# Side-chain edits in a nanobody designed against a Shewanella helix-turn-helix regulator

The target was a helix-turn-helix transcriptional regulator from Shewanella, or possibly one domain of it. The site combined a helix near its N-terminus with helices and a loop near its C-terminus, presenting both charged and hydrophobic side chains.

Target sequence: MIKYNLKELIAKKSSIENRKITLDEVATAAGVNKAAISKMSSNTNYSTTTRTLDALCIYFDCRVEDIIEHVKP

Starting nanobody: QVQLVESGGGLVQAGGSLRLSCAASGLTFSEYTMGWFRQAPGKEREFVAAISRRRNPYYADSVKGRFTISRDNSKNTQYLQMNSLKPEDTAVYYCAALRTLMRTEPKDVEYWGQGTQVTVSS

Co-folded model of the target and the binder:
């Protein structure tokens, strides 16, 4: 399955910038609604697009492998 | 093979400035987050600053406002401008190649330089 490491990225960005990073901010940056970010963050087997992944890479200033991870069941 | 070569270290009086350079070879420089770590005698290696592929900088609190990191991808070189130097800045400074600003612990460093000594006298 594909795991989204969004909680970890949010925590790290919060630490770097010394502020709270809200799901609303992440959703705005990714060009999706808050519910989509919440589903990704909870790892409910939610599918996303490469466009959304690209926007998240820009927002977090990271690589796609920092966002997604293939995990054996 | 990957080489990271630091230069610009030396002895400076408190309140002075130094500019460190790190020239890289053997890697695709533009694909790396570049950084600086330092290690004082008897202490663990600690994060100083990093600059992402997109030129977004991140600084340790102890150097914020005094140090400026930059990069020139055409020269495969990063720089650390160190102003208002203090005796507690005395350390060996290491150039580092990282994958991301999201992981800035020593264990996350893919390549280390040899280090350059910076000594700040009172």
């Amino acid at each position: 399955m594909i795991k989204y490491n969004l909680k970890e990225l949010i925590a790290k960005k919060s630490s770097i910038e010394n502020r709270k990073i809200t799901l609303d901010e992440v959703a705005t940056a990714a060009g999706v609604n808050k519910a989509a970010i919440s589903k990704m963050s909870s790892n409910t087997n939610y599918s996303t697009t490469t466009r959304t992944l690209d926007a998240l890479c820009i927002y977090f200033d990271c690589r796609v492998e920092d966002i997604i991870e293939h995990v054996k069941p | 093979q990957v080489q990271l070569v630091e230069s610009g270290g030396g002895l400076v009086q408190a309140g002075g400035s130094l500019r460190l350079s790190c020239a890289a070879s053997g890697l695709t420089f533009s694909e790396y987050t570049m950084g600086w770590f330092r290690q004082a005698p008897g202490k663990e290696r600690e994060f100083v600053a990093a600059i992402s592929r997109r030129r977004n900088p991140y600084y340790a609190d102890s150097v914020k406002g005094r140090f400026t990191i930059s990069r020139d991808n055409s020269k495969n070189t990063q720089y650390l401008q160190m102003n208002s130097l203090k005796p507690e800045d005395t350390a060996v400074y290491y150039c580092a190649a990282l994958r991301t600003l999201m992981r800035t612990e020593p264990k996350d460093v893919e390549y280390w330089g040899q280090g350059t000594q910076v000594t700040v006298s009172s």

Nothing here was measured: the structures and effects on binding are a model's estimates, plausible at best. Each variant was compared with the parent, the best design up to that point. Residues are numbered sequentially along each chain, not by an antibody scheme, and belong to the binder unless assigned to the target.

## 1. N56R + T100S + R103Y

N56R + T100S + R103Y came out about level with the parent in the prediction and was not kept. In CDR2, position 56 traded a hydrogen bond to target D61 for a salt bridge to target E17, but also approached the like-charged target K13. In CDR3, S100 hydrogen-bonded to target D66, where threonine had packed. Y103 packed on that aspartate in place of arginine's salt bridge, while R99 gained a bridge to it. These exchanges may have cancelled.

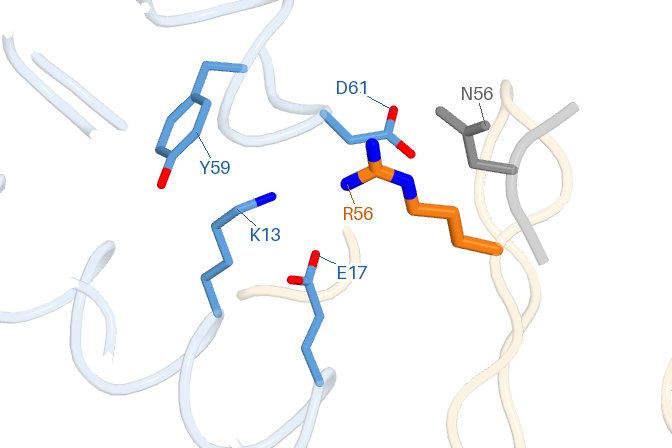
N56R near target K13, E17 and D61, with the old side chain gray, the new one orange and target residues blue. Throughout, dashed lines are the polar contacts of just the one model drawn; the text goes by what most predictions agree on, which may be fewer bonds.

## 2. T100P

T100P was predicted to bind worse. The CDR3 threonine had packed against target D66, and the variant could not be placed reliably. Proline lacks a hydroxyl and restricts the backbone, either of which might have disturbed this contact.

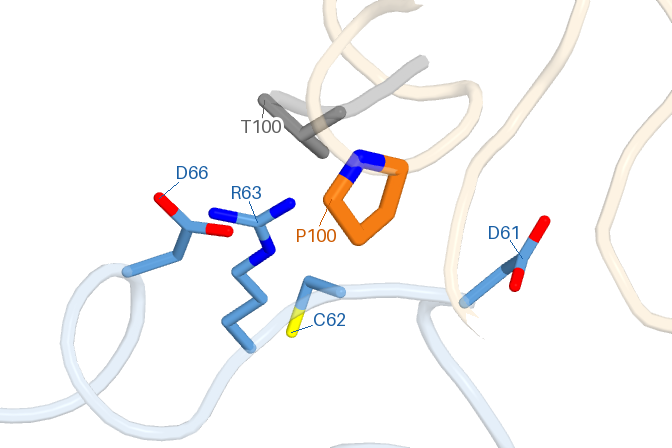
T100P beside target D61, C62, R63 and D66.

## 3. R99E

The calculation disfavored R99E. This CDR3 arginine had formed a salt bridge with target E65 and a backbone hydrogen bond to target R63, despite their like charges. No dependable pose emerged, but facing E65 with another acid probably cost more than any attraction to R63 returned.

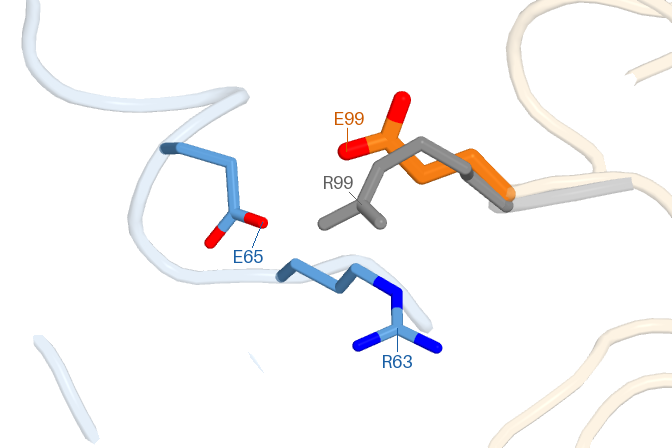
R99E laid onto the parent's pose, near target R63 and E65.

## 4. Y58V + T100D + R103K

Y58V + T100D + R103K gave a predicted loss. Y58 in CDR2 had rested on target I16, while T100 and R103 had both engaged target D66. Valine offers less reach, aspartate could repel D66, and lysine keeps the charge but changes its geometry. The pose was uncertain, and no single edit could be blamed.

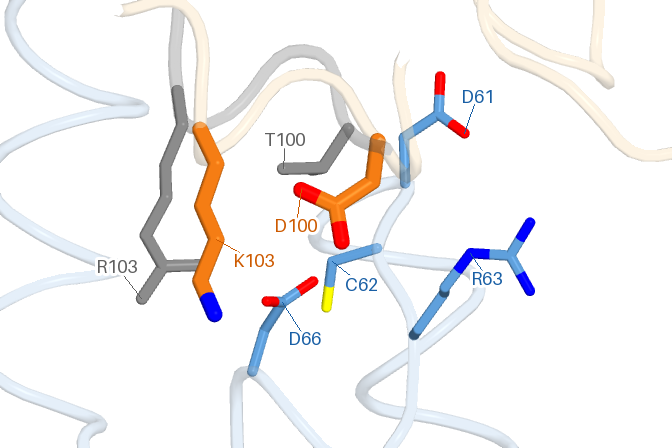
T100D and R103K near target D61, R63 and D66.

## 5. Y58H + R99G + M102S

Y58H + R99G + M102S came out far behind in the prediction, with no reliable placement. The edits shrank the ring that had met target I16, removed the charge paired with target E65, and replaced the CDR3 methionine lying against target L9 and K12 with a small polar residue. Hydrophobic and ionic contacts were probably lost together.

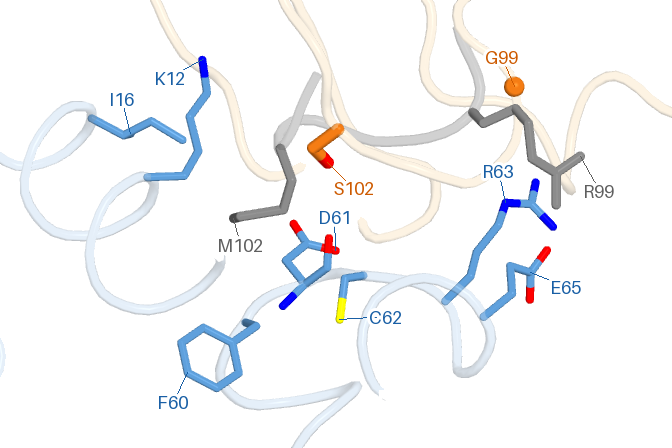
M102S and R99G laid onto the parent's pose, near target K12, F60, R63 and E65.

## 6. E31Y

E31Y was disfavored by the calculation and left the pose in doubt. This CDR1 residue had made a backbone hydrogen bond to target R63, which tyrosine could in principle retain. The contacts therefore did not explain the result.

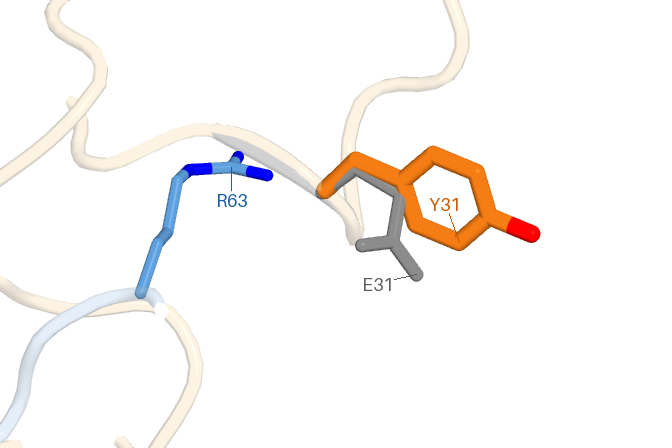
E31Y laid onto the parent's pose, beside target R63.

## 7. S52N

A predicted loss followed S52N. The CDR2 serine had hydrogen-bonded to target D61, and the variant had no trustworthy pose. Asparagine can also donate a hydrogen bond, but its longer side chain may not have fitted the spacing.

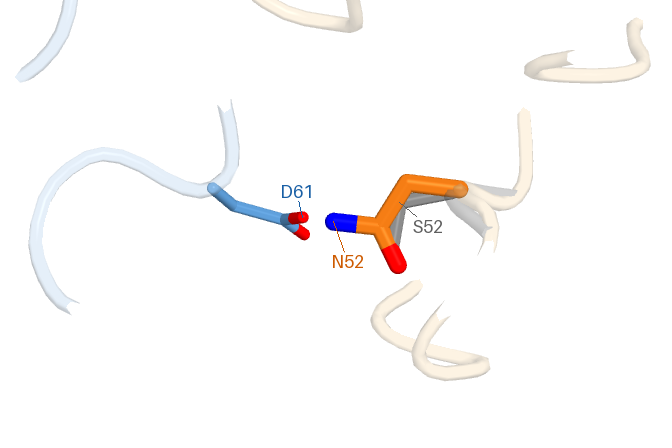
S52N laid onto the parent's pose, beside target D61.

## 8. P57T

P57T was predicted to bind better and became the parent. The CDR2 proline had no consistent contact with the target, and threonine only grazed target I16. So faint a contact explained little, though releasing proline's backbone constraint may have helped neighboring residues settle.

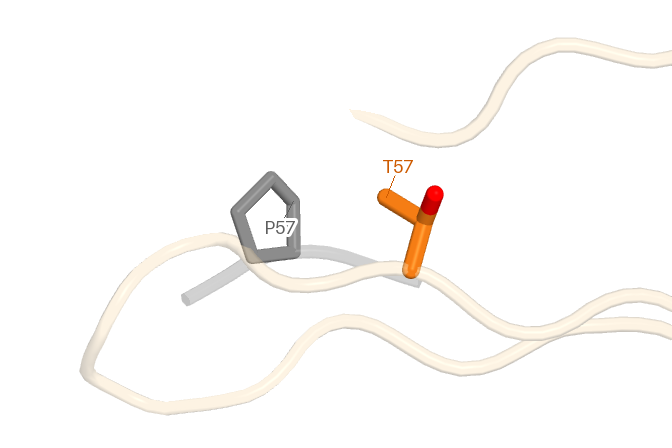
P57T, with no target residue close enough to be drawn.

## 9. L101I

L101I brought a predicted gain and was carried forward. In CDR3, leucine had only brushed target K12, I16 and D61, whereas isoleucine packed against D61. Elsewhere, R53 packed on target R63, N56 packed on target D61, and R54 gained a hydrogen bond to the backbone of target C62. Moving the branch nearer the backbone, at unchanged size, seems to have let both loops seat more closely.

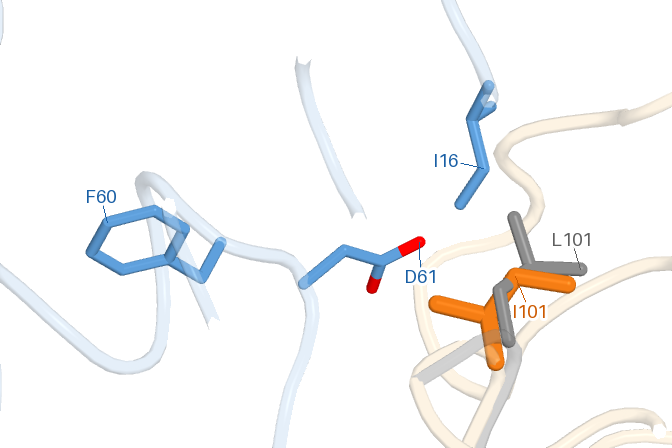
L101I among target I16, F60 and D61.

## 10. R53W + T100S + T104Y

The calculation favored R53W + T100S + T104Y, which became the parent. In CDR2, R53 had packed against the like-charged target R63; tryptophan removed that charge and made only marginal contact. S100 kept the hydrogen bond that T100 had by then formed with target D66, and packed on target C62 instead of D66.

At position 104 in CDR3, a hydrogen bond to target K12 gave way to tyrosine packing on target K12 and I16 and hydrogen-bonding to target S15. I101 also reached target I16, M102 gained a backbone hydrogen bond to target K12, and the binder's framework D61 bonded to target N18. Broader packing and reduced repulsion were both plausible causes, but the edits were not separated.

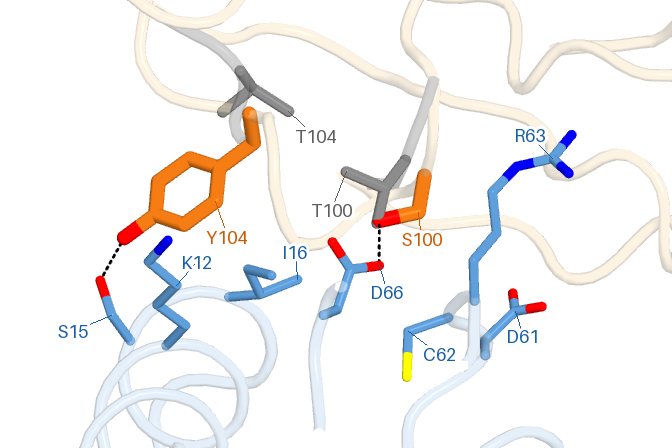
T100S and T104Y near target K12, S15, I16, C62 and D66.

## 11. R54I

R54I produced a large predicted loss and no credible pose. The CDR2 arginine had packed against target D61, formed a salt bridge with it, and hydrogen-bonded to the backbone of target C57 and C62. Isoleucine has neither the reach nor the polar groups for this network, which likely explained the loss.

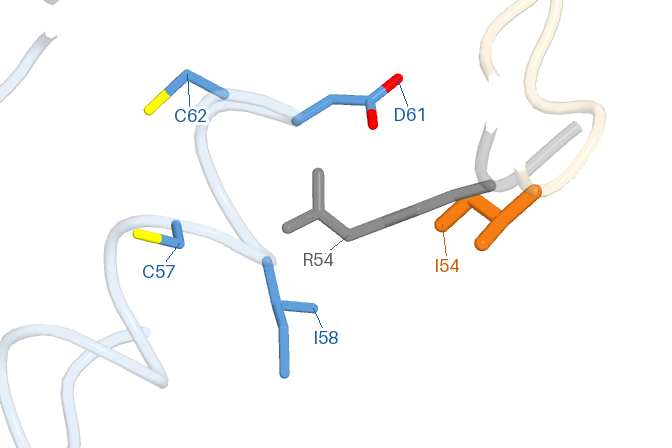
R54I laid onto the parent's pose, near target C57, D61 and C62.

## 12. S52D

S52D was predicted to bind far worse, and its placement was unreliable. A hydroxyl bonded to target D61 became a carboxylate, which normally cannot donate that bond and would be expected to repel the target's aspartate.

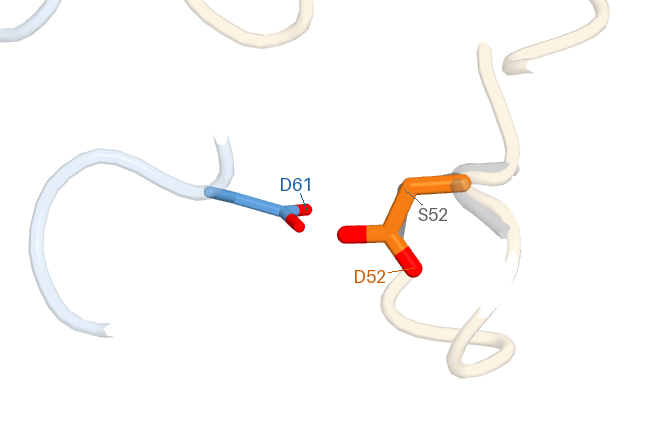
S52D laid onto the parent's pose, beside target D61.

## 13. S52G + Y104D + D108N

S52G + Y104D + D108N fell far behind in the prediction. Glycine lost the hydrogen bond to target D61 and scarcely met it. D104 formed a salt bridge with target K12 but gave up tyrosine's packing and its bond to target S15. In CDR3, N108 lost a faint contact with target K12. R54's packing on target D61 and M102's backbone bond to target K12 also disappeared. One new ion pair apparently could not offset these losses.

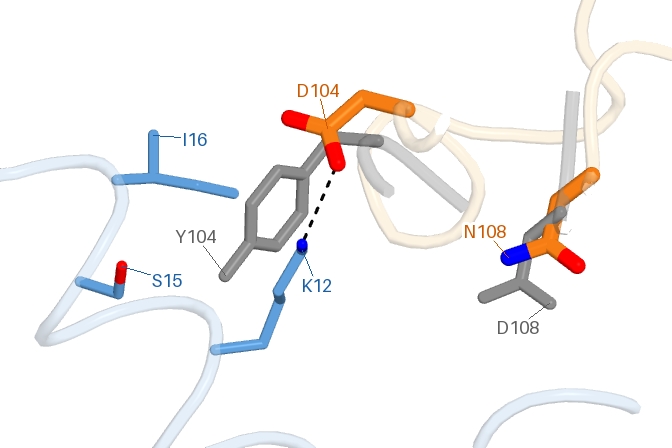
Y104D and D108N near target K12, S15 and I16.

## 14. Y58F

Y58F was strongly disfavored by the calculation, leaving no dependable pose. In this parent, Y58 packed on target I16 and D61 and also hydrogen-bonded to D61. Phenylalanine keeps the ring and removes only the hydroxyl, suggesting that this bond mattered and that packing alone was insufficient.

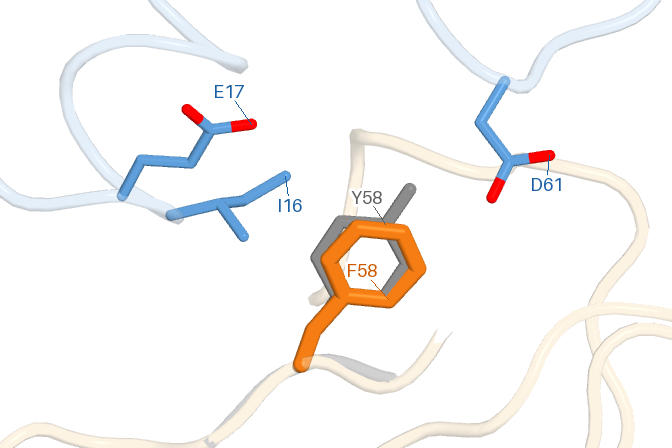
Y58F laid onto the parent's pose, near target I16, E17 and D61.

## 15. R54P

With R54P the predicted loss was large, and the pose was unresolved. Proline could replace neither the salt bridge to target D61 nor the bonds to the backbone of target C57 and C62. Since isoleucine had fared similarly, the missing arginine side chain was a likelier cause than proline's rigidity alone.

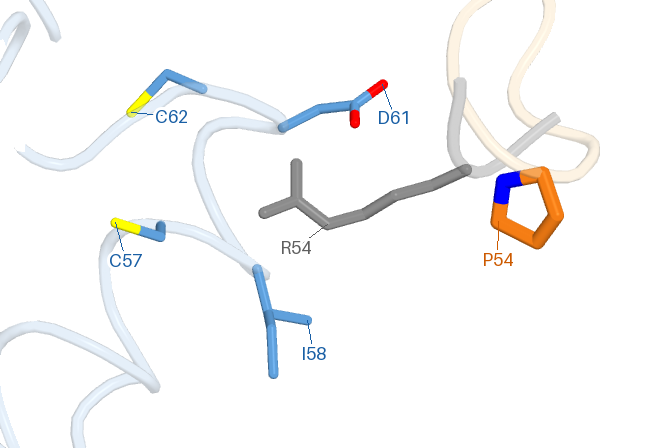
R54P laid onto the parent's pose, near target C57, D61 and C62.

## 16. Y59M

Y59M left predicted binding essentially unchanged and was not kept. Neither side chain at this CDR2 position made lasting contact with the target, consistent with a role outside the interface.

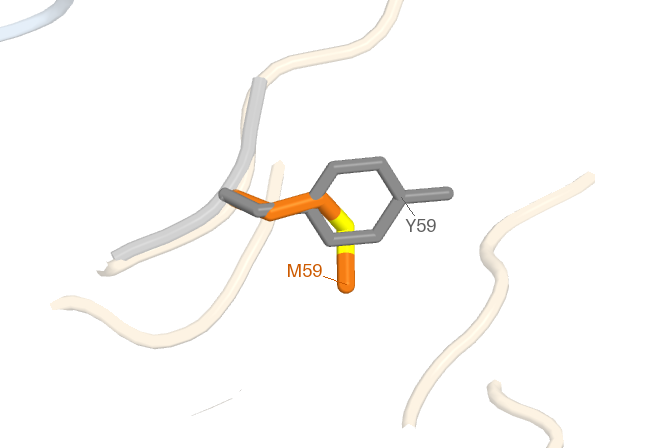
Y59M, with no target residue close enough to be drawn.

## 17. E31R + R55G + Y104T

E31R + R55G + Y104T was predicted to bind worse. R31 retained the backbone bond to target R63, and position 55 in CDR2 had no stable contact before or after. T104 hydrogen-bonded to target K12 but lost tyrosine's packing and its bond to target S15. I101 left target I16, and M102 lost its backbone bond to target K12 and its packing on target K13. These changes pointed toward position 104, although the other edits may have contributed.

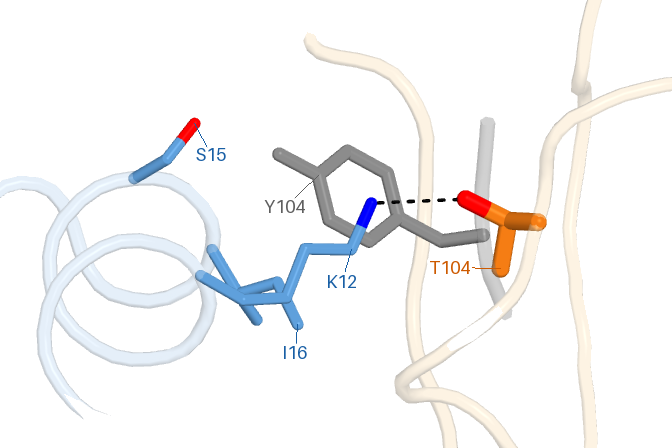
Y104T near target K12, S15 and I16.

## 18. Y58H + R99D + S100N

The prediction put Y58H + R99D + S100N far behind, with an uncertain pose. Histidine removed the hydroxyl suited to target D61, aspartate replaced the positive partner of target E65, and asparagine enlarged the residue contacting target C62 and D66. The first two edits resembled earlier losses, so the effect of S100N remained unknown.

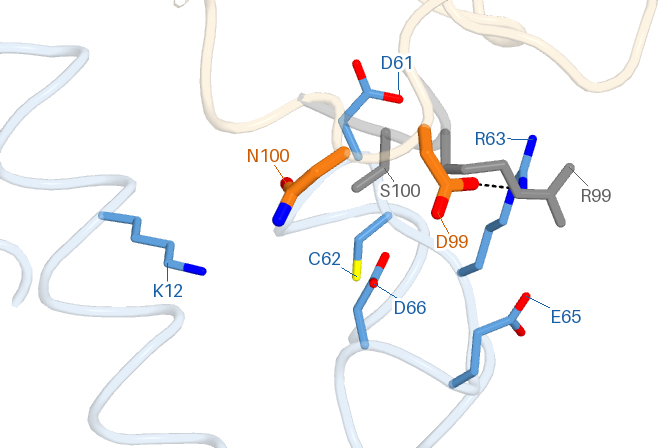
R99D and S100N near target C62, R63, E65 and D66.

## 19. E31D + S52N + N56H

E31D + S52N + N56H gave a large predicted loss and could not be positioned with confidence. It shortened the residue whose backbone bonded to target R63 and altered two hydrogen-bond partners of target D61. S52N had already been disfavored alone; a histidine ring at 56 may have added crowding.

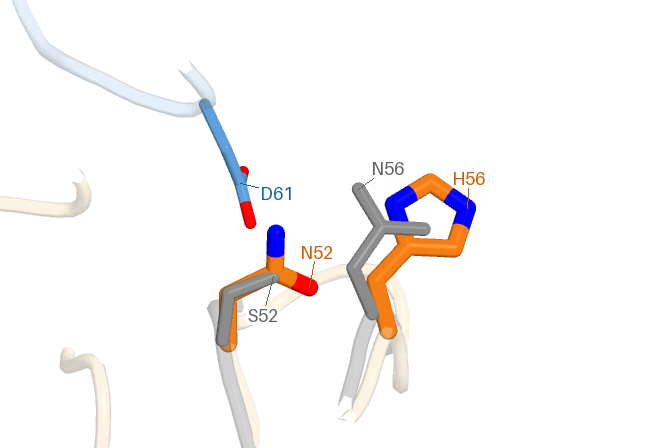
N56H and S52N laid onto the parent's pose, beside target D61.

## What the target wants from a binder

The best design was variant 10, carrying R53W, P57T, T100S, L101I and T104Y. It was predicted to bind far better than the starting nanobody, with a confidently modelled interface.

Final nanobody: QVQLVESGGGLVQAGGSLRLSCAASGLTFSEYTMGWFRQAPGKEREFVAAISWRRNTYYADSVKGRFTISRDNSKNTQYLQMNSLKPEDTAVYYCAALRSIMRYEPKDVEYWGQGTQVTVSS

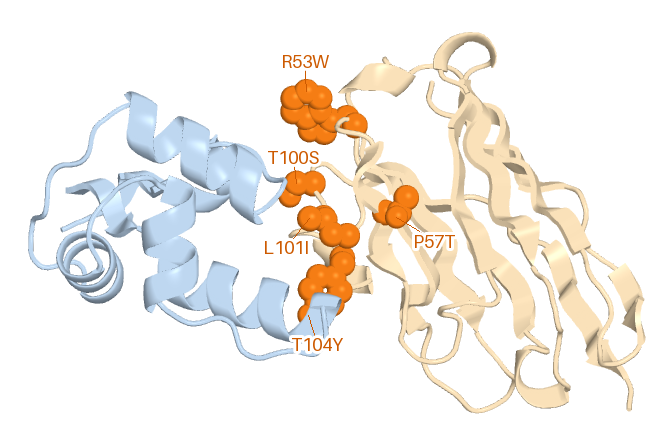
The final complex, with the target pale blue, the binder pale orange and side chains that differ from the start as orange spheres.

Above all, the predictions favored surrounding target D61 with well-placed hydrogen-bond donors: serine at 52, arginine at 54 and tyrosine at 58, each supported by single edits. N56 joined this network, although its role was never isolated.

Along the target's N-terminal helix, they favored hydrophobic packing, with isoleucine at 101 between target I16 and D61, methionine at 102 against target L9, K12, K13 and F60, and tyrosine at 104 covering target K12 and I16. At the acidic pair, target E65 and D66, they favored arginine at 99 and a small hydroxyl residue at 100. R103 supplied another salt bridge, though one combined variant held level without it. Threonine was preferred to proline at 57, and position 59 tolerated methionine.

The predictions argued against acids at 52 or 99, a longer side chain at 52, nonpolar replacements for R54, removal of the Y58 hydroxyl, proline at 100 and tyrosine at 31. Small polar residues at 104 were also disfavored, though only in combination with other edits.